The target was a glycosyl transferase of the GT2 family from Bacillota, and the sequence used may represent a single domain of the protein.

Target sequence: MKISILMLTHNAPKYVKESIETVKRTTGVDYELIVVDNASKFWTKRLLKKLDSKGYIDKLYLNPENSLFAKGNNIASTMCSEDADMILLLNSDVRINSDDWLSKLVSIHPAEGGISSYGVVETEPIRADGYCMLINRELYDKYKLDEEFAWFWGVTKLESLVLKEGKSIVSVRDHENKIHHYGGKSGKGFKHAAGMGIDIEEVKKWFTTGKVEIIDHLD

Starting design, a 68-residue minibinder: MYDENMTFAQYDREFQSALERLERRGHTRAAAALRRALDNFRAAPSRATVLAVLDVVDEIEDSGLDLY

Predicted structure:
Amino acid sequence: MKISILMLTHNAPKYVKESIETVKRTTGVDYELIVVDNASKFWTKRLLKKLDSKGYIDKLYLNPENSLFAKGNNIASTMCSEDADMILLLNSDVRINSDDWLSKLVSIHPAEGGISSYGVVETEPIRADGYCMLINRELYDKYKLDEEFAWFWGVTKLESLVLKEGKSIVSVRDHENKIHHYGGKSGKGFKHAAGMGIDIEEVKKWFTTGKVEIIDHLD
Amino acid sequence: MYDENMTFAQYDREFQSALERLERRGHTRAAAALRRALDNFRAAPSRATVLAVLDVVDEIEDSGLDLY
């Protein structure tokens, strides 16, 4: 099994440095780190080039345009090795706190395919958060992130499509022993999706009838 | 590494910002080294004097300091 980690960067070099440097501690799984930089300023691009030259990054693309979250990750997905079985969407504002964070996420990933994540969106319907989200390569390639949606709603739509296909989602609520996310909670209740072109009732249907499991803590 | 797409004015602004961050953080020796290279660049803007500033930036980074 090989995992392609997709990370988007846009400025914030202190977070970028810590996330990329701490990803290097990962053991127990074959992975590649793919970084797409969305038009960062000089000092962030320079940092990324140095991290790349030091072997912290496996594939780096400095996008001259800020393609935003969905398009940026879809660009990154075109850079995956052909033998990559899984995609991990990983925010650039995390700190990896253990060597086994990724192998443990793999260990709980739905056996018949789907999504596993560190982080839970606690608003109804409860669902996986998108700052550390593992998905089967075949599912990502089939659906991708819908480039017409805002950042977190693109992730929520992808989750609903995975559930609609009869696949499962497993999310870990208390994950601080594995990974810290510096950003705030990324999800809002569906009231905030109004007017964004999301069919709220269809999305709710799939989260209500789908297989979603929440794990409170993972040792 | 020299960026052909940047103007000397853009380099000046980036280097000045880094200098101010070093000074604010109390990294007096690093700031003095960067200021000397920056003064030489300002006196004779060229690819060579930009590269000389970047050499000093490399040395500061290798000592464990961040310029951002």

The site lay on helices of the target. It combined nonpolar residues (Pro13, Phe42, Trp43 and Leu47) with positively charged ones (Lys14, Lys17, Lys45, Arg46, Lys49 and Lys50). The starting binder faced it with helices 1 and 3 and the loops at both ends of its chain. All structures and outcomes described here were computed from a structural model and remain plausible predictions, untested by measurement.

## Mutant 1: A9E+Y68F

The A9E+Y68F mutant's engagement with the target was predicted to fade. Binder Ala9, in helix 1, had made no steady contact, whereas the terminal Tyr68 had rested against target Pro13, Lys14, Trp43 and Leu47. The mutant could not be placed reliably, so the effects of the added charge and the missing hydroxyl were unresolved. The starting design was retained.

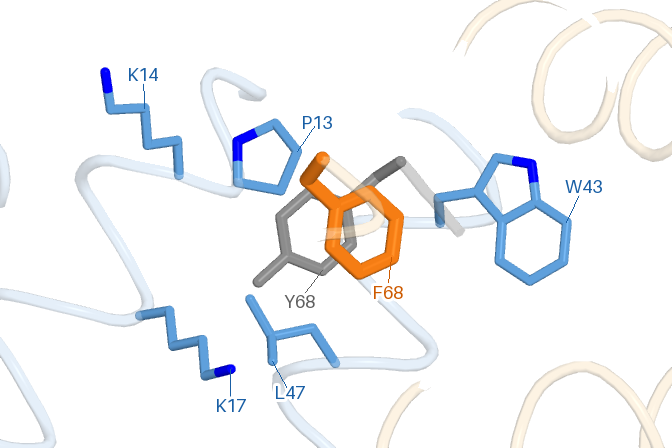
Y68F near target Pro13, Lys14, Lys17, Trp43 and Leu47, with the old side chain in gray, the new one in orange and target residues in blue. Here and below, any dashes link polar atoms that lie close in one sampled model; the text follows the consensus of the predictions, so the two can differ.

## Mutant 2: R21W+L54E+E61Q

The computed outcome of R21W+L54E+E61Q was a loss of binding. Binder Arg21 in helix 1 had only grazed target Trp43, as Leu54 in helix 3 had grazed Phe42 and Arg46. Binder Glu61 had formed salt bridges with target Arg46 and Lys50, which a neutral glutamine cannot do. This may have contributed, although the mutant's pose was uncertain. The edits were dropped.

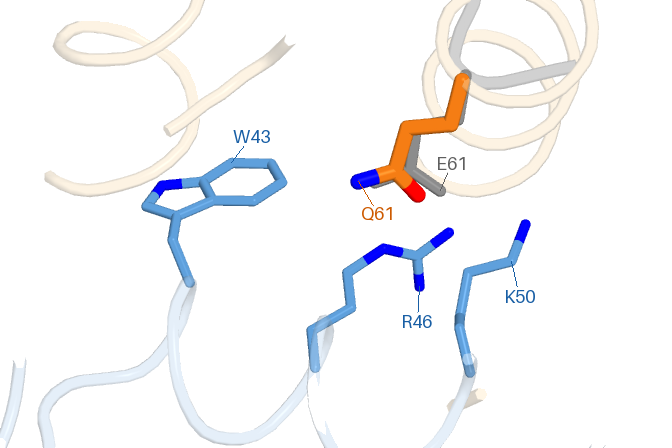
E61Q overlaid on the earlier pose, with target Trp43, Arg46 and Lys50.

## Mutant 3: M1Y+M6E+A18L

For M1Y+M6E+A18L, the predicted effect on binding was strongly unfavorable. In the binder's opening loop, Met1 had brushed target Arg46 and Met6 had lain against Phe42, while Ala18 in helix 1 had met target Trp43. A charge beside Phe42 or extra bulk beside Trp43 could have been costly, but no dependable pose emerged. The starting design again stood.

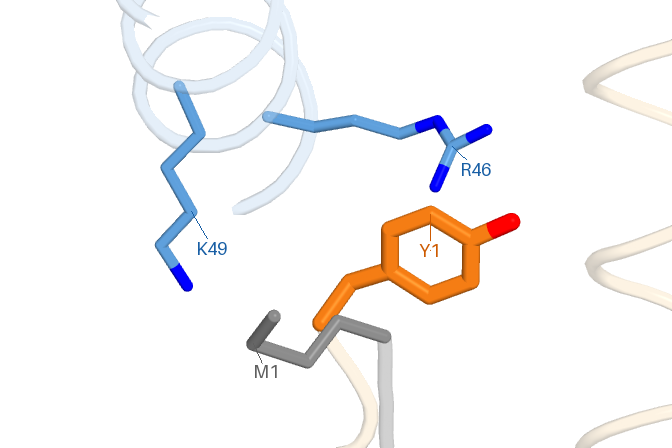
M1Y overlaid on the earlier pose, with target Arg46 and Lys49.

## Mutant 4: E14W+D62Q

With E14W+D62Q, modelled binding weakened sharply, and the edits were discarded. Binder Glu14, in helix 1, had packed against target Phe42 and Trp43 and hydrogen-bonded to the latter. Binder Asp62, in helix 3, had paired with target Lys50. The mutant's placement was unclear, but losing these acids plausibly disrupted both the hydrogen bonding and the charge pairing.

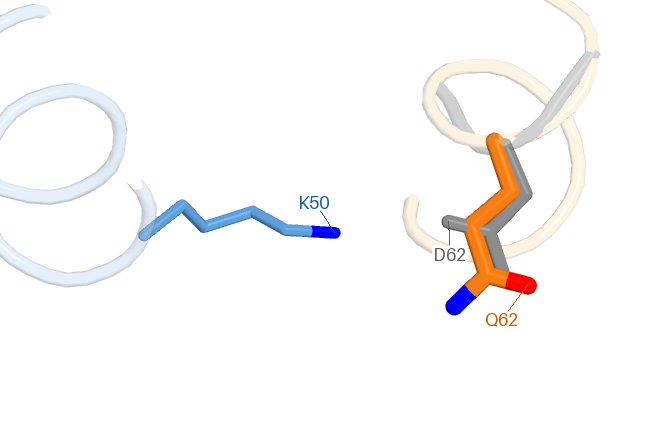
D62Q overlaid on the earlier pose, with target Lys50.

## Mutant 5: D12A+V57L+Y68F

As a result of D12A+V57L+Y68F, predicted affinity increased, and this mutant became the best design so far. Binder position 12, in helix 1, made no steady contact before or after. In helix 3, Val57 had packed against target Trp43, and the longer Leu57 reached Arg46 as well. Binder Phe68 kept the contacts with target Pro13, Lys14 and Leu47 but exchanged Trp43 for Lys17, and binder Glu61 gained packing against target Lys50. Fuller packing may explain the gain, although no edit was isolated and Y68F had also been part of mutant 1.

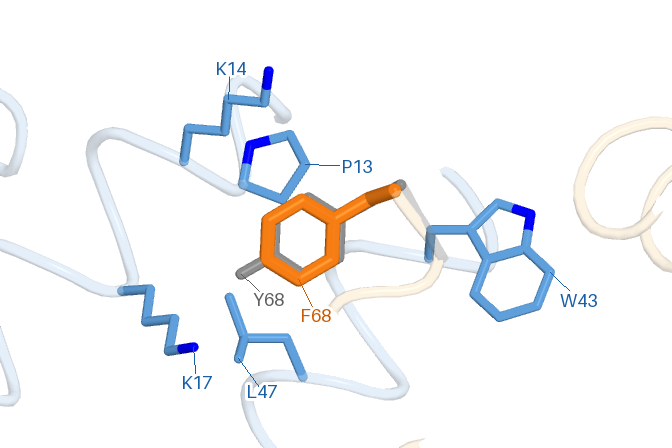
Y68F with target Pro13, Lys14, Lys17, Trp43 and Leu47.

## Mutant 6: N5R+A18G

N5R+A18G merited attention because it greatly impaired predicted binding relative to mutant 5. Binder Asn5, in the opening loop, had no steady partner, and Ala18 had touched target Trp43. Glycine removes that methyl group and can loosen a helix, while arginine adds positive charge to a binder facing a basic site. Without a reliable pose, the cause remained open. The pair was not kept.

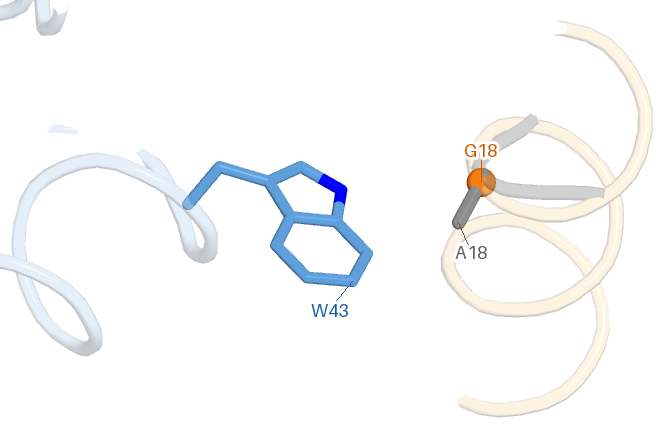
A18G overlaid on the earlier pose, with target Trp43.

## Mutant 7: E61A+D66R

The E61A+D66R mutant's engagement with the target was expected to fade markedly, so mutant 5 remained the best design so far. Binder Glu61 had formed salt bridges with target Arg46 and Lys50, as Asp66 in the closing loop had with target Lys17. Removing one charge and reversing the other probably undermined attraction to the basic surface, and no trustworthy pose was found.

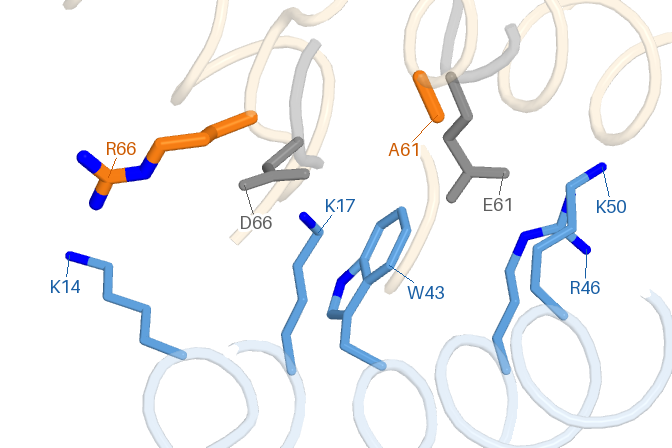
E61A+D66R with target Lys14, Lys17, Trp43, Arg46 and Lys50.

## Mutant 8: M6Y+S63Q

The computed outcome of M6Y+S63Q was a gain in binding over mutant 5, and both edits were carried forward. Binder Tyr6 preserved the methionine's packing against target Phe42 and added a hydrogen bond to Lys45, in keeping with an aromatic ring that bears a hydroxyl. Binder position 63, in helix 3, had no steady contact in either form. The contacts thus pointed toward M6Y, although it was not tested alone.

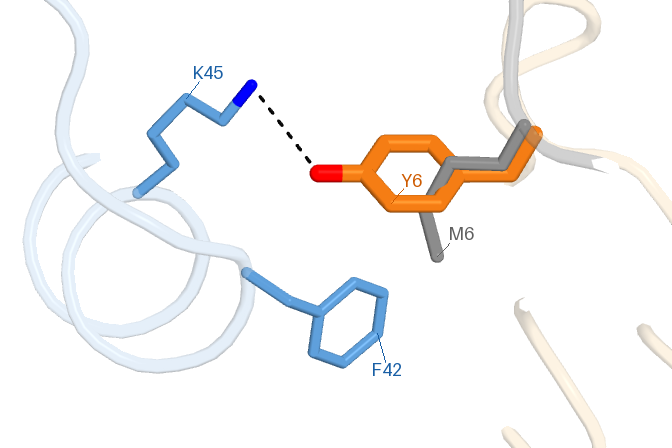
M6Y with target Phe42 and Lys45.

## Mutant 9: D58N+F68L

For D58N+F68L, the modelled effect on binding was highly unfavorable, and mutant 8 was retained. Binder Asp58, in helix 3, had paired with target Arg46 and Lys50. In mutant 8, binder Phe68 had lain against target Pro13, Lys14, Lys17, Trp43 and Leu47. Asparagine lacks the charge and leucine the broad ring, so either edit could have mattered, but the new pose was too uncertain to tell.

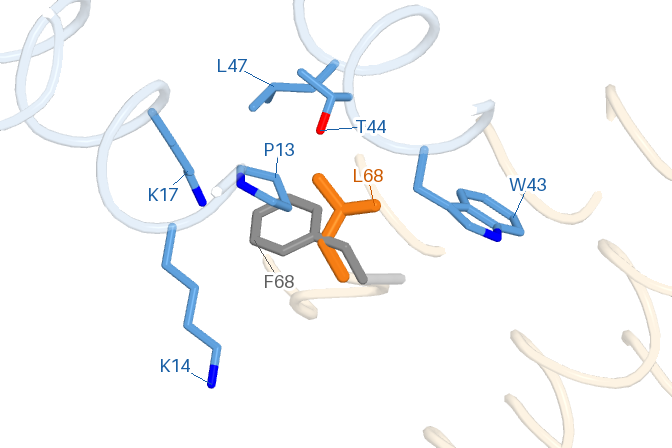
F68L overlaid on the earlier pose, with target Pro13, Lys14, Lys17, Trp43, Thr44 and Leu47.

## Mutant 10: A18G+E59R

With A18G+E59R, predicted binding improved, making this the best design so far. Binder Gly18 only grazed target Trp43, where alanine had packed against it. Binder Glu14 also stopped packing against Trp43, while Ser17 gained a hydrogen bond to it. Binder position 59, in helix 3, made no steady contact before or after. The space left by glycine may have let Trp43 sit differently against helix 1. Because A18G had also appeared in mutant 6, its value could not be separated from the accompanying sequence.

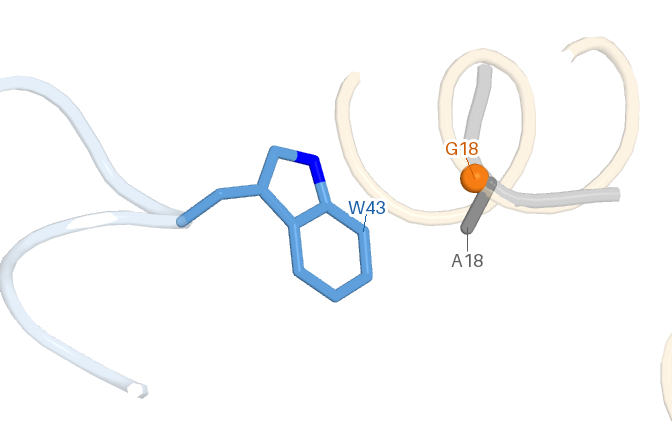
A18G with target Trp43.

## Mutant 11: D58L+L67D+F68Y

As a result of D58L+L67D+F68Y, computed affinity fell steeply, and none of the edits was kept. They removed the binder acid at position 58 that had paired with target Arg46 and Lys50, and put a charge where loop residue Leu67 had met target Trp43. They also returned a hydroxyl to the binder's terminal ring. Lost charge pairing and nonpolar contact were plausible causes, although the complex could not be modelled with confidence.

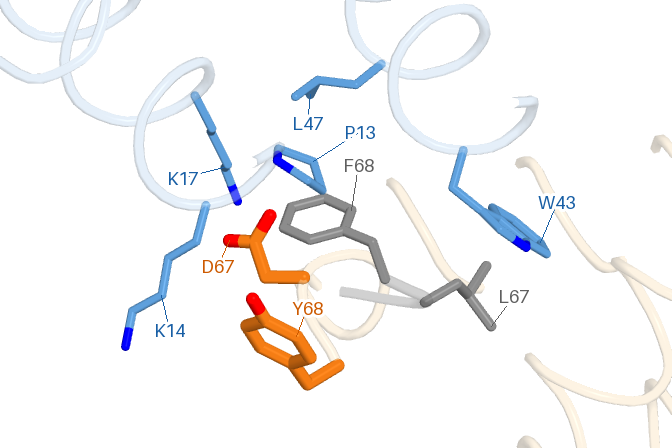
F68Y+L67D overlaid on the earlier pose, with target Pro13, Lys14, Lys17, Trp43 and Leu47.

## Mutant 12: V50A+L67T

V50A+L67T was of interest because it severely impaired modelled binding relative to mutant 10. Threonine is shorter and more polar than binder Leu67 and may have covered target Trp43 poorly. Binder Val50, in helix 3, had made no steady contact, although shrinking it could have affected the binder's own fold. No clear pose emerged, and the pair was set aside.

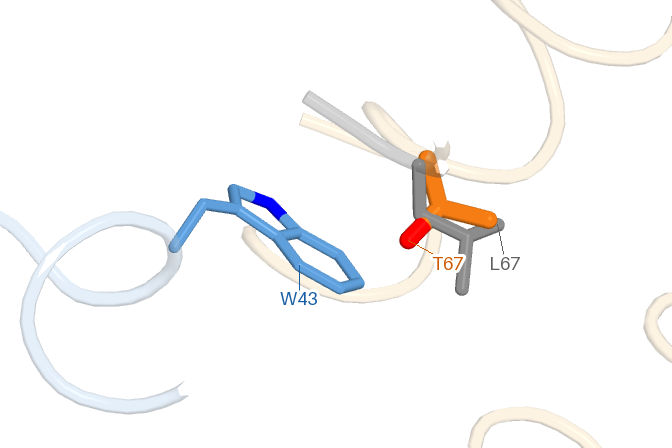
L67T overlaid on the earlier pose, with target Trp43.

## Mutant 13: E14D+G18N+L54Y

The E14D+G18N+L54Y mutant's engagement with the target was predicted to drop greatly, leaving mutant 10 in place. The shorter aspartate may have failed to reproduce binder Glu14's packing against target Phe42 and its hydrogen bond to Trp43. The other edits added bulk where binder Gly18 and Leu54 had just reached target Trp43 and Arg46, respectively. Crowding was therefore also possible, but the uncertain placement left this unresolved.

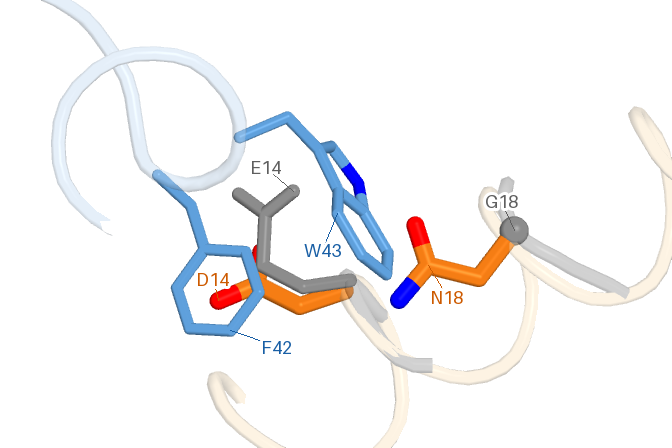
E14D+G18N overlaid on the earlier pose, with target Phe42 and Trp43.

## Mutant 14: G18A+F68Y

The computed outcome of G18A+F68Y was a large loss of binding, and these two reversions were not kept. Binder Ala18 and Glu14 again packed against target Trp43, and Tyr68 contacted Trp43 in place of Lys17 and Leu47. Meanwhile, the hydrogen bonds from binder Tyr6 to target Lys45 and from binder Ser17 to target Trp43 disappeared. Extra packing around Trp43 apparently did not compensate for the lost interactions.

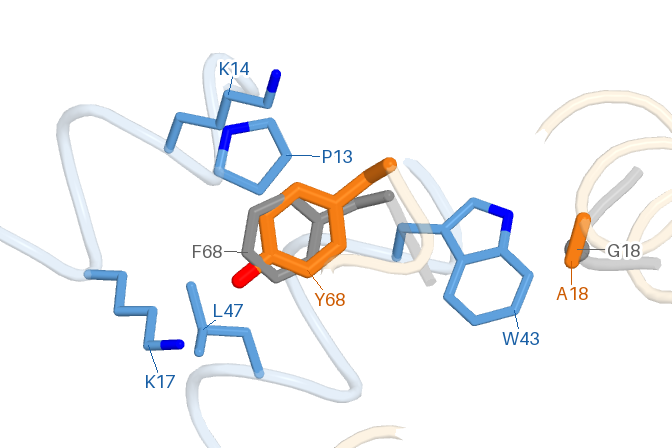
F68Y+G18A with target Pro13, Lys14, Lys17, Trp43 and Leu47.

## Mutant 15: D3W+F68L

For D3W+F68L, the predicted effect on binding was strongly unfavorable, and the edits were dropped. Binder Asp3, in the opening loop, had formed a salt bridge with target Lys49, and Phe68 had covered target Pro13, Lys14, Lys17 and Leu47. As in mutant 9, leucine at position 68 came without a reliable pose. This suggested a preference for the ring, although each of these mutants also lost an acid.

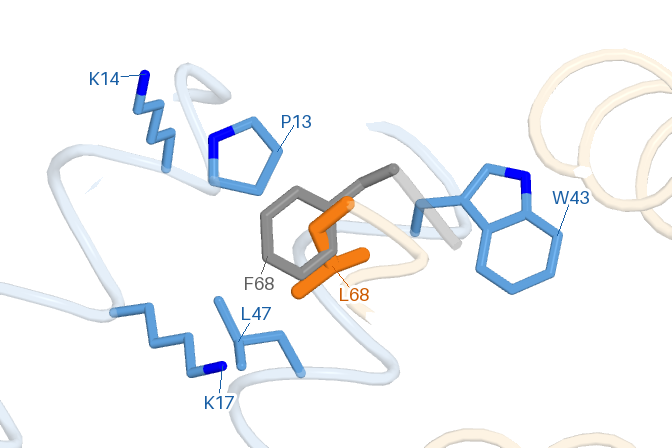
F68L overlaid on the earlier pose, with target Pro13, Lys14, Lys17, Trp43 and Leu47.

## Final design and target preferences

The best design overall was mutant 10, which carried M6Y+D12A+A18G+V57L+E59R+S63Q+Y68F. It was predicted to bind far better than the starting design, and its interface was modelled with confidence.

Final sequence: MYDENYTFAQYAREFQSGLERLERRGHTRAAAALRRALDNFRAAPSRATVLAVLDVLDRIEDQGLDLF

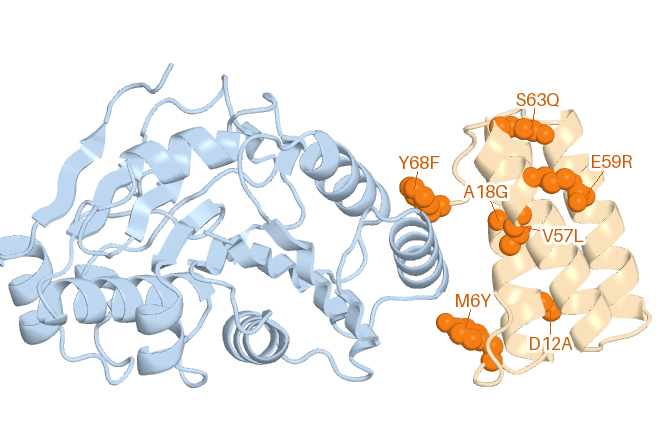
The final complex, with the target in pale blue, the binder in pale orange and side chains that differ from the start as orange spheres.

The predictions favored a binder that covered the target's nonpolar residues and met its basic ones with acids. Binder Tyr6, Tyr11 and Glu14 lay against target Phe42, leucines at positions 57 and 67 covered target Trp43, and a phenyl ring at position 68 spanned target Pro13, Lys14, Lys17 and Leu47. Hydrogen bonds linked binder Tyr6 to target Lys45, and binder Glu14 and Ser17 to target Trp43, with glycine at the neighboring position 18. Among the binder's acids, Asp58 and Glu61 paired with target Arg46 and Lys50, Asp62 with Lys50, Asp66 with Lys17, and Asp3 with Lys49.

The predictions disfavored mutants that neutralized or reversed these acids, replaced Glu14, enlarged position 18, put an acid at position 6, made position 67 polar or exchanged the ring at position 68 for leucine. Because every mutant combined several edits, these preferences for individual positions remained inferences.